Student: The target is a DUF732 domain-containing protein from Synechococcales: MRSLRLGLAVVLGLATAFSGSSAIAASALLESVKQNPQVAKSLCAEFRKLNSQGVRSSSPQAIAMVARRQGISPSDAEIVITYVVGLHCPDVR

The starting antibody Fv, numbered sequentially along each chain, is: VH: QVQLKQSGPGLVAPSQSLSITCTVSGFSLTDHDISWVRQPPGKGLEWLGVIYSKGNTNYNSALKSRLTISKDNSKSQVFLKMNSLQSEDTARYYCASQKVGSFGMDYWGQGTSVTVSA VL: DVLMTQSPLSLPVSLGDQASISCRSSQSLGPSAIFMNLEWYLQKPGQSPKLLIYKVSNRHSGVPNRFSGSGSGTDFTLKISRVEAEDLGVYYCFQEYLDEETFGGGTKLEIK

Folding the sequences together gives this model.
């Protein structure tokens, strides 16, 4: 009984080591967009400029650029782009 | 423990191609973007391009027709190829990493000098 | 295309002085810092560049608090409150705007 407790503590310690903070950054960006329409309008203007250069907001290139610039994952960048475009700038391609 | 090590030719004849390998350790190429930057002797830094963690690329528009950036995630290697070299391509060439979900090129290789001369 | 113009090109100082380095973009980098990524790098003699500041004003890990970044729109500033010998070298601003990534021309911080 007592010799097995050490192994369980090691396993539990490893399980807690993988907590990431990426979701916190994406949530903060989404919340900022929800609380301040000027943030959404600024993002829409950037997407329209990308469109004028032949880059779609849904493209892998646009997703990677937003992810890198905002310090978030590509998956979270796609969520932010979809939210902003769908709600604030449906003319963006 | 993060390192970026570069290898490539030091001297290249005009009109030939440059190939540089950046070998990374201490992180995965699936979690980082790798940028290439050059610096001509006595001059400033010039951004060349990036390969993103997912494998898509973006290039300096003035150099785009001559550049190819690629990688092999399993070998932890990123490759820069530049065609049609001229004397103005003489520079120190750097690779630098940025972690996905973070900001800035926080780790840089030592750079490798490339001289283009007849 | 976005051009990044730094001034001065050379900044001679005495140790302990305050230093101020300017970076100006040819286009506004946006009304919101959320979409804007303006960085500062230091290249010491014989070394690779090092990241100092990201997102205009955030110090990278291990960067002393005597370094501060500020600015918006087209005008950005890096300040060093008290210059130390290890601060000497060439400072570059770097921006990511749309699909353009651009370094400024550099500012050399040197002993007068």
């Amino acid at each position: 009984m007592r010799s097995l407790r050490l192994g369980l503590a090691v396993v539990l310690g490893l399980a807690t080591a993988f907590s990431g903070s990426s979701a916190i950054a994406a949530s903060a960006l989404l919340e900022s967009v929800k609380q301040n329409p000027q943030v959404a309008k600024s993002l829409c203007a950037e997407f329209r400029k990308l469109n004028s250069q032949g880059v779609r907001s849904s493209s892998p290139q646009a997703i990677a650029m937003v992810a890198r610039r905002q310090g978030i994952s590509p998956s979270d960048a796609e969520i932010v782009i979809t939210y902003v475009v769908g709600l604030h700038c449906p003319d963006v391609r | 423990q993060v390192q970026l090590k570069q290898s490539g030719p030091g001297l290249v004849a005009p009109s030939q191609s440059l190939s540089i390998t950046c070998t990374v350790s201490g992180f995965s190429l699936t979690d980082h973007d790798i940028s290439w930057v050059r610096q001509p002797p006595g001059k400033g830094l010039e951004w060349l391009g990036v390969i993103y963690s997912k494998g898509n690329t973006n290039y300096n528009s003035a150099l785009k027709s001559r550049l190819t950036i690629s990688k092999d995630n399993s070998k932890s290697q990123v490759f820069l190829k530049m065609n049609s070299l001229q004397s103005e391509d003489t520079a120190r060439y750097y690779c630098a990493s940025q972690k996905v979900g973070s900001f800035g090129m926080d780790y840089w290789g030592q750079g490798t000098s490339v001289t283009v001369s007849a | 295309d976005v051009l990044m113009t730094q001034s001065p090109l050379s900044l001679p100082v005495s140790l302990g002085d305050q230093a101020s380095i300017s970076c100006r973009s040819s286009q506004s980098l946006g009304p919101s810092a959320i979409f804007m990524n303006l960085e500062w790098y230091l290249q010491k003699p014989g070394q690779s560049p090092k990241l100092l500041i990201y997102k205009v004003s955030n110090r990278h890990s291990g960067v002393p608090n005597r370094f501060s970044g500020s600015g918006s729109g087209t005008d950005f500033t890096l300040k060093i409150s008290r210059v130390e010998a290890e601060d000497l070298g060439v400072y570059y601003c770097f921006q990511e705007y749309l699909d353009e990534e651009t370094f400024g021309g550099g500012t050399k911080l040197e002993i007068k």

Tutor: All structures and binding effects here are computed estimates that have not been tested experimentally.

Student: Using H: and L: for the binder's heavy and light chains, and no prefix for the target, what does isoleucine in place of L:Phe35 do in CDR-L1?

Tutor: It is predicted to bind more weakly. The phenylalanine lies against Leu43, Glu46 and Val66, whereas the variant has no reliable placement on the target. A smaller side chain that branches near the backbone may fit that surface poorly.

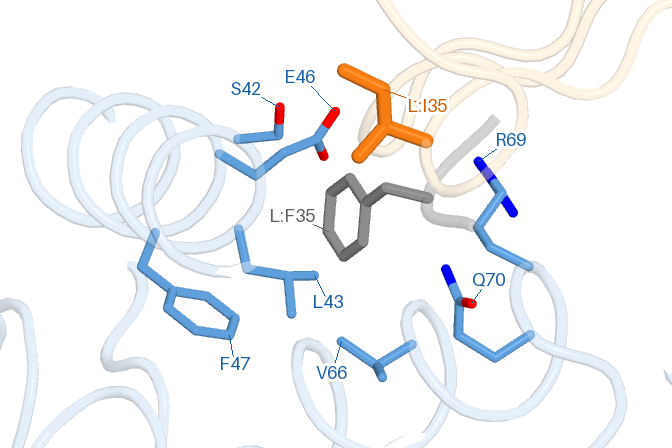
Isoleucine (orange) in place of L:Phe35 (gray), with target residues including Leu43, Glu46 and Val66 in blue. These views use one predicted model apiece and draw its polar contacts as dashes; the text goes by what most predictions agree on, which may be fewer bonds.

Student: What about isoleucine in place of L:Pro31 in CDR-L1, with arginine in place of L:Lys55 in CDR-L2?

Tutor: That is a predicted loss. The proline rests on Ser42, and the lysine hydrogen-bonds to the Arg69 backbone. The new contacts are uncertain, and neither mutation can be blamed alone.

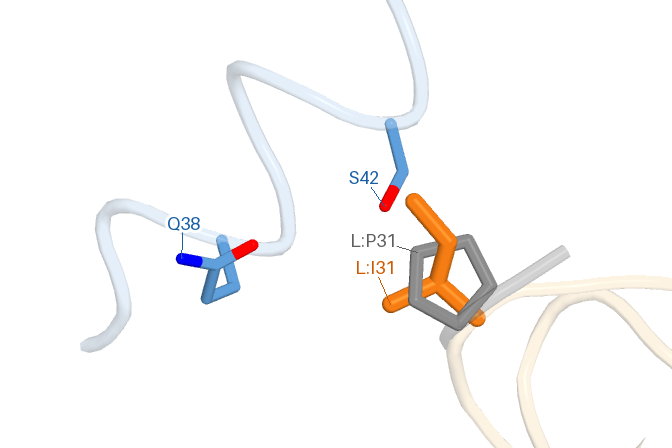
Isoleucine in place of L:Pro31, with Gln38 and Ser42.

Student: And aspartate in place of L:Glu96, in CDR-L3?

Tutor: It is expected to hurt. The glutamate lies along Arg68 and forms a salt bridge with it. Aspartate keeps the charge but may lack the reach, though the modeled complex is too uncertain to confirm that.

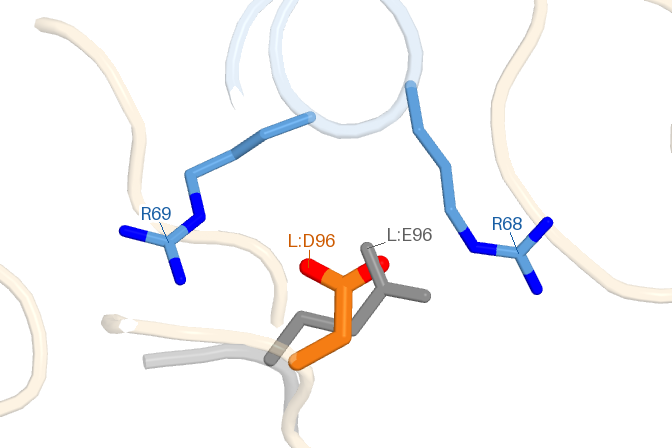
Aspartate in place of L:Glu96, overlaid on the earlier pose beside Arg68 and Arg69.

Student: Suppose we have phenylalanine in place of H:Ser35 in CDR-H1, and leucine in place of L:Glu96?

Tutor: This variant is less likely to bind, by the model. It gives up the serine's hydrogen bond and the glutamate's salt bridge to Arg68, and no dependable arrangement emerges. The ring might crowd the arginine, but the pair does not isolate that effect.

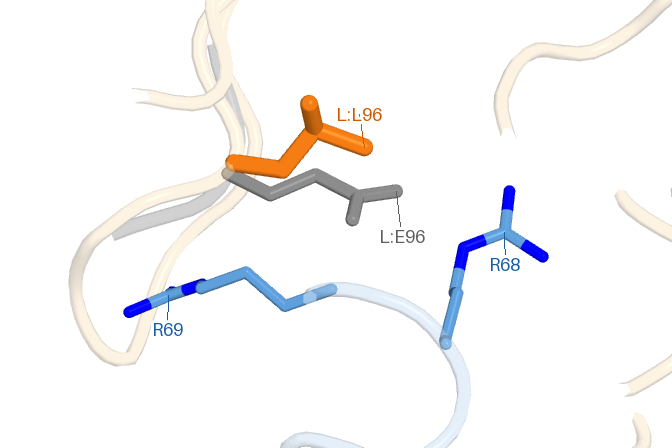
Leucine in place of L:Glu96, overlaid on the earlier pose beside Arg68 and Arg69.

Student: How does glutamate in place of H:Gln98 fare, in CDR-H3?

Tutor: It is expected to be a weaker binder. The glutamine touches and hydrogen-bonds to Arg68, while glutamate's contacts are unresolved. An acid seems a natural partner for arginine, but H:Asp33 and L:Glu96 already pair with it, so more negative charge may be unwelcome.

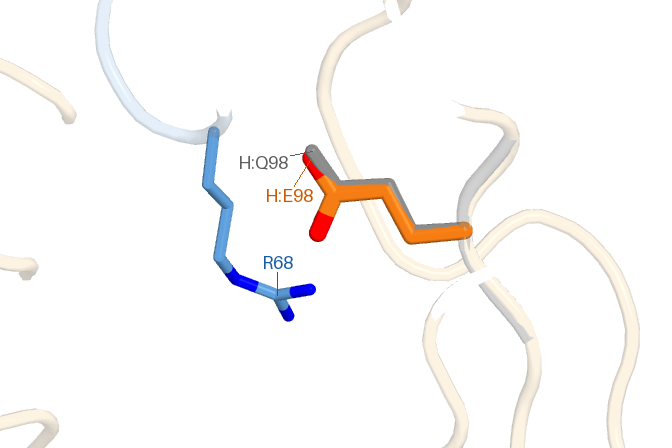
Glutamate in place of H:Gln98, overlaid on the earlier pose beside Arg68.

Student: What of glutamine in place of H:Gly101 in CDR-H3, plus histidine in place of L:Tyr97 in CDR-L3?

Tutor: Together they are a predicted loss. The glycine grazes Gly71 and Ile72, and the tyrosine leans on Glu46. With no trustworthy structure for the variant, the contacts do not reveal the cause.

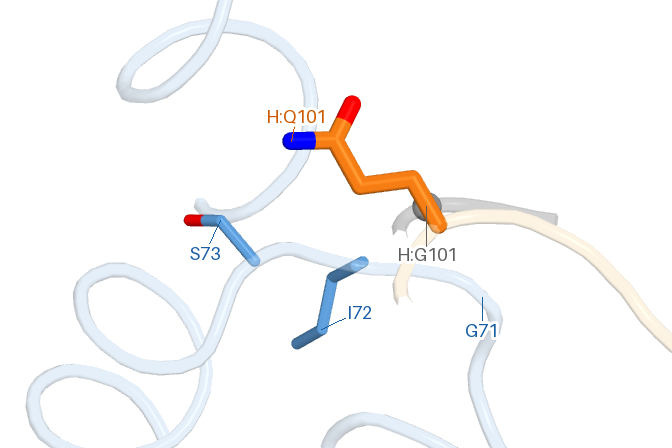
Glutamine in place of H:Gly101, with Gly71, Ile72 and Ser73.

Student: And glutamate in place of H:Tyr52 in CDR-H2, with phenylalanine in place of L:Leu98 in CDR-L3?

Tutor: The pair is expected to hurt. The tyrosine covers Ala64, while the leucine sits against Glu46, Lys49 and Leu50, its backbone hydrogen-bonding to Arg69. Added charge or added bulk could spoil this packing, but the new geometry is unclear.

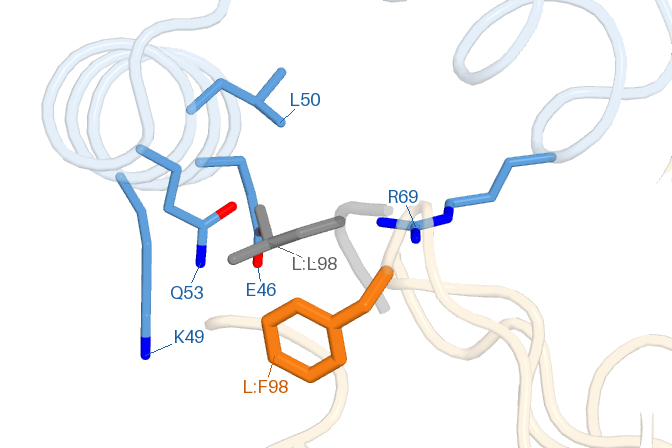
Phenylalanine in place of L:Leu98, overlaid on the earlier pose beside Glu46, Lys49 and Leu50.

Student: What does lysine in place of L:Leu98 do alone?

Tutor: It is predicted to bind more weakly, with no convincing fit to the target. Lysine could in principle pair with Glu46, but it also brings positive charge toward Lys49 and the nonpolar Leu50.

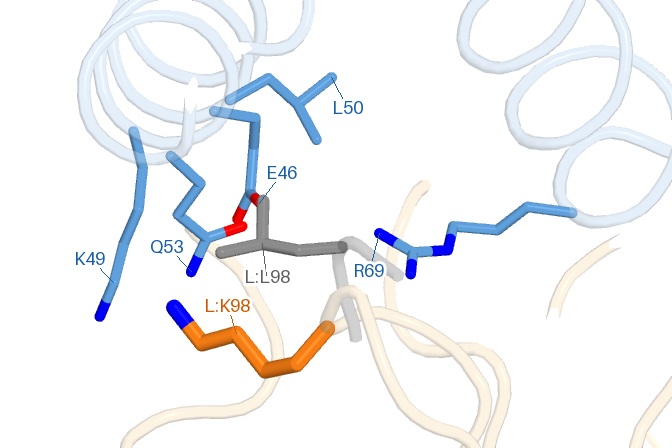
Lysine in place of L:Leu98, overlaid on the earlier pose beside Glu46, Lys49 and Leu50.

Student: And asparagine in place of L:Leu98?

Tutor: Another predicted loss, again without a settled placement. Asparagine is roughly leucine's shape but polar. Taken with the lysine and phenylalanine variants, this suggests that the patch prefers a medium-sized hydrophobic side chain.

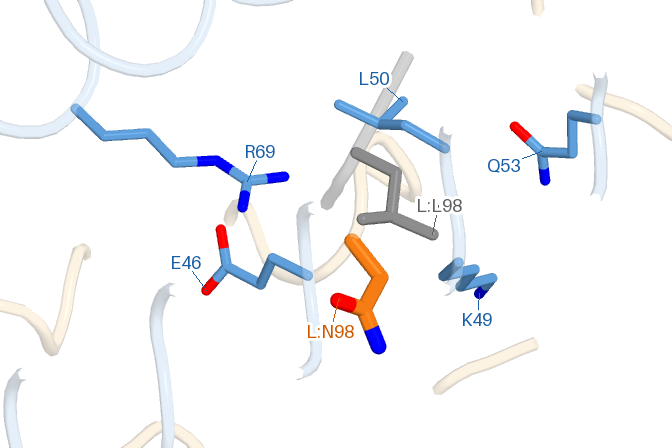
Asparagine in place of L:Leu98, with Glu46, Lys49 and Leu50.

Student: What happens with lysine in place of L:Asn37 in CDR-L1, and leucine in place of L:Glu96?

Tutor: This variant is predicted to bind far more tightly and replaces the starting design as the running best. The asparagine only brushes Arg68 and Arg69, whereas the longer lysine lies against Arg69 and Gln70. Leucine keeps the packing on Arg68 without the salt bridge.

Elsewhere, H:Tyr52 gains contact with Met65, H:Asn56 meets Gln61, and the H:Thr57 backbone hydrogen-bonds to Gln61. Hydrogen bonds from H:Asn56 to Pro60, L:Ile34 to Gln70 and L:Lys55 to Arg69 disappear. The interface seems to resettle, and neither mutation earns the credit alone, especially as the same leucine appears in an earlier losing pair.

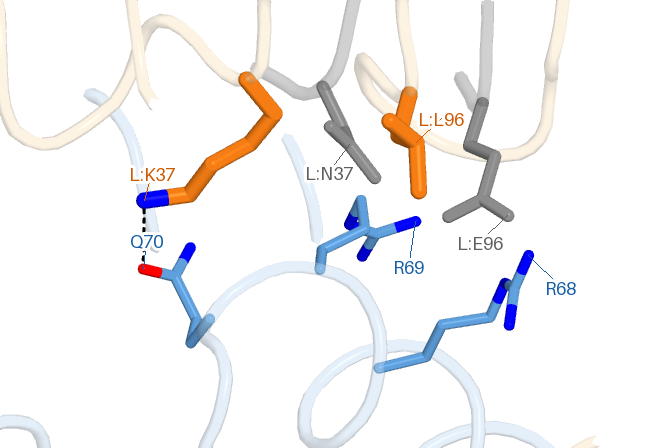
Leucine in place of L:Glu96 and lysine in place of L:Asn37, with Arg68, Arg69 and Gln70.

Student: From there, what about glutamine in place of L:Glu101, in CDR-L3?

Tutor: That is a large predicted loss. In the running best, this glutamate rests against Arg68 and forms a salt bridge with it. Glutamine is similar in size but neutral, and the variant cannot be placed reliably, which points to the charge as important.

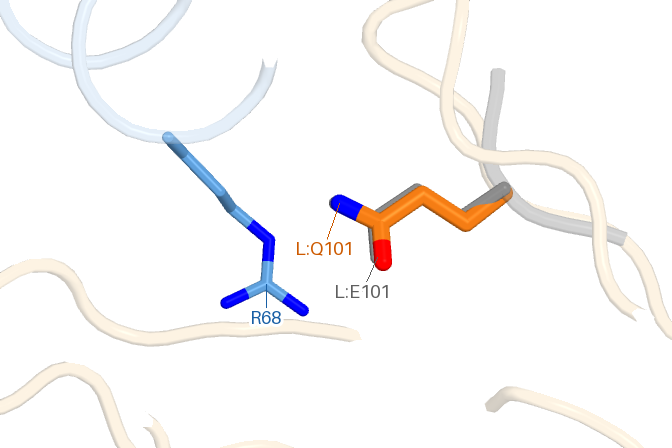
Glutamine in place of L:Glu101, overlaid on the earlier pose beside Arg68.

Student: And phenylalanine in place of L:Leu96?

Tutor: It is expected to be a much weaker binder. Leucine fits against Arg68, while the ring's contacts are uncertain. Both are hydrophobic, so size or shape is the likely problem.

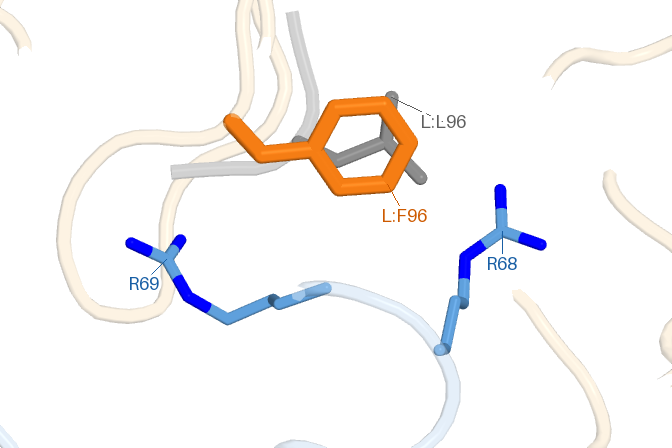
Phenylalanine in place of L:Leu96, with Arg68 and Arg69.

Student: How about alanine in place of H:Gly101?

Tutor: Predicted binding is about the same. Glycine skims Ser21, Ser22, Gly71, Ile72 and Ser73, and alanine settles against Ile72. There seems to be room for a methyl group but little benefit, so glycine stays.

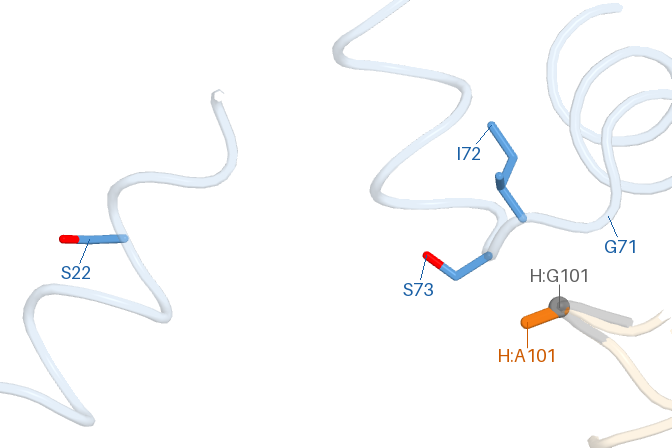
Alanine in place of H:Gly101, with Ser22, Gly71, Ile72 and Ser73.

Student: What does valine in place of L:Phe35 do?

Tutor: The prediction is essentially unchanged, and valine is not kept. The ring's packing, now on Val39, Ser42 and Leu43, gives way to a backbone hydrogen bond to Arg69. The L:Leu29 backbone also bonds to Arg69, L:Pro31 meets Val39, and L:Tyr97 meets Glu46, which may offset the lost packing.

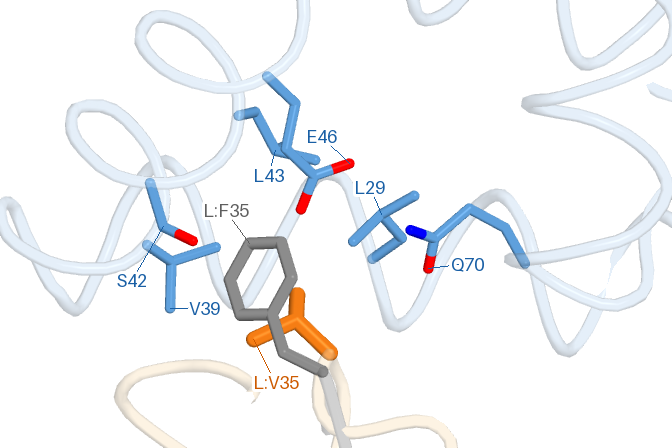
Valine in place of L:Phe35, with Val39, Ser42 and Leu43.

Student: And leucine in place of L:Phe35?

Tutor: This is a predicted gain, and it becomes the running best. Leucine retains contact with Val39 and Leu43 and adds the backbone hydrogen bond to Arg69, although L:Asp99 loses its salt bridge to Lys49 and hydrogen bond to Gln53. Branching farther from the backbone may suit this hydrophobic patch better than valine or isoleucine, though the isoleucine result comes from a different background.

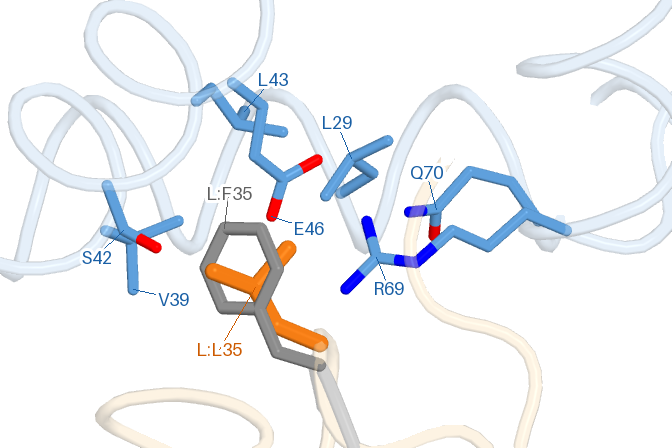
Leucine in place of L:Phe35, with Val39, Leu43 and Arg69.

Student: What about threonine in place of H:Asp33, in CDR-H1?

Tutor: By the model, it is far less likely to bind. The aspartate forms a salt bridge with Arg68, which neutral threonine cannot do. That probably explains why no credible complex emerges.

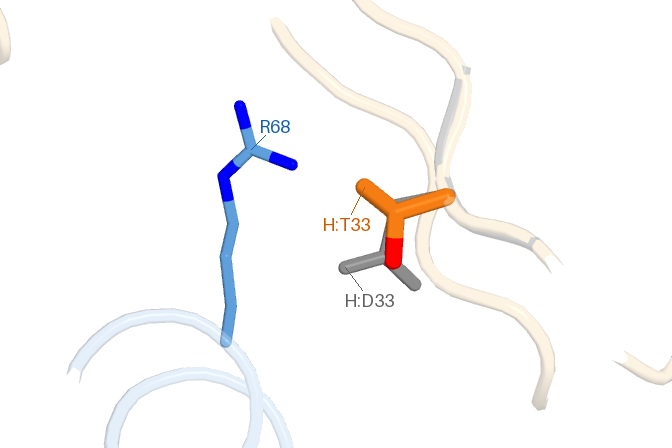
Threonine in place of H:Asp33, overlaid on the earlier pose beside Arg68.

Student: And arginine in place of L:Tyr97?

Tutor: It is expected to help, and it is carried forward. Its own contacts do not explain why, since packing on Glu46 is exchanged for a positive charge near the positive Lys49. The benefit may be indirect: L:Leu98 gains Phe47 and Met65, and the L:Ile34 backbone regains its hydrogen bond to Gln70. Against that, H:Gln98 loses its packing on Arg68, L:Leu98 leaves Lys49, and the L:Leu96 backbone loses a hydrogen bond to Arg69.

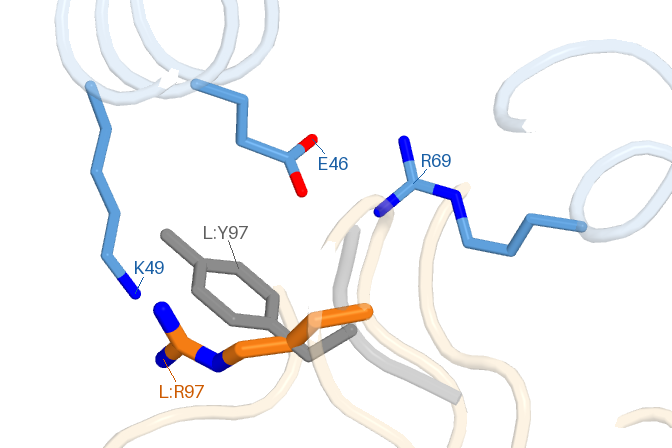
Arginine in place of L:Tyr97, with Glu46, Lys49 and Arg69.

Student: Which design is best overall?

Tutor: The one carrying L:Leu35, L:Lys37, L:Leu96 and L:Arg97, with the heavy chain unchanged. It is predicted to bind far more tightly than the start, and its interface is modeled with confidence. Its sequence is: VH: QVQLKQSGPGLVAPSQSLSITCTVSGFSLTDHDISWVRQPPGKGLEWLGVIYSKGNTNYNSALKSRLTISKDNSKSQVFLKMNSLQSEDTARYYCASQKVGSFGMDYWGQGTSVTVSA VL: DVLMTQSPLSLPVSLGDQASISCRSSQSLGPSAILMKLEWYLQKPGQSPKLLIYKVSNRHSGVPNRFSGSGSGTDFTLKISRVEAEDLGVYYCFQLRLDEETFGGGTKLEIK

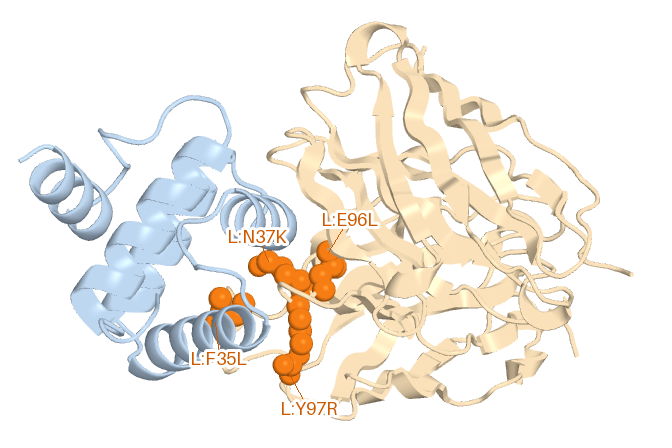
The final complex, with the target pale blue, the binder pale orange and the mutated side chains as orange spheres.

Student: So what does this target want from a binder?

Tutor: The predictions favor surrounding Arg68 with acids at H:Asp33 and L:Glu101 and neutral hydrogen-bonding side chains at H:Ser35 and H:Gln98. They favor leucine at L:35, against Val39 and Leu43, and at L:98, against Phe47, Met65 and Val66. The aromatic H:Tyr52 and H:Phe103 and the hydrophobic L:Ile34 supply further packing. L:Lys37 and L:Leu96 are favored as a pair, and L:Arg97 for less clear reasons.

They disfavor neutralizing either of those acids, polar side chains at L:98 and an aromatic ring at L:96. An extra acid at H:98 is also expected to hurt, at least in the starting design, so where the charges sit around Arg68 appears to matter more than how many there are.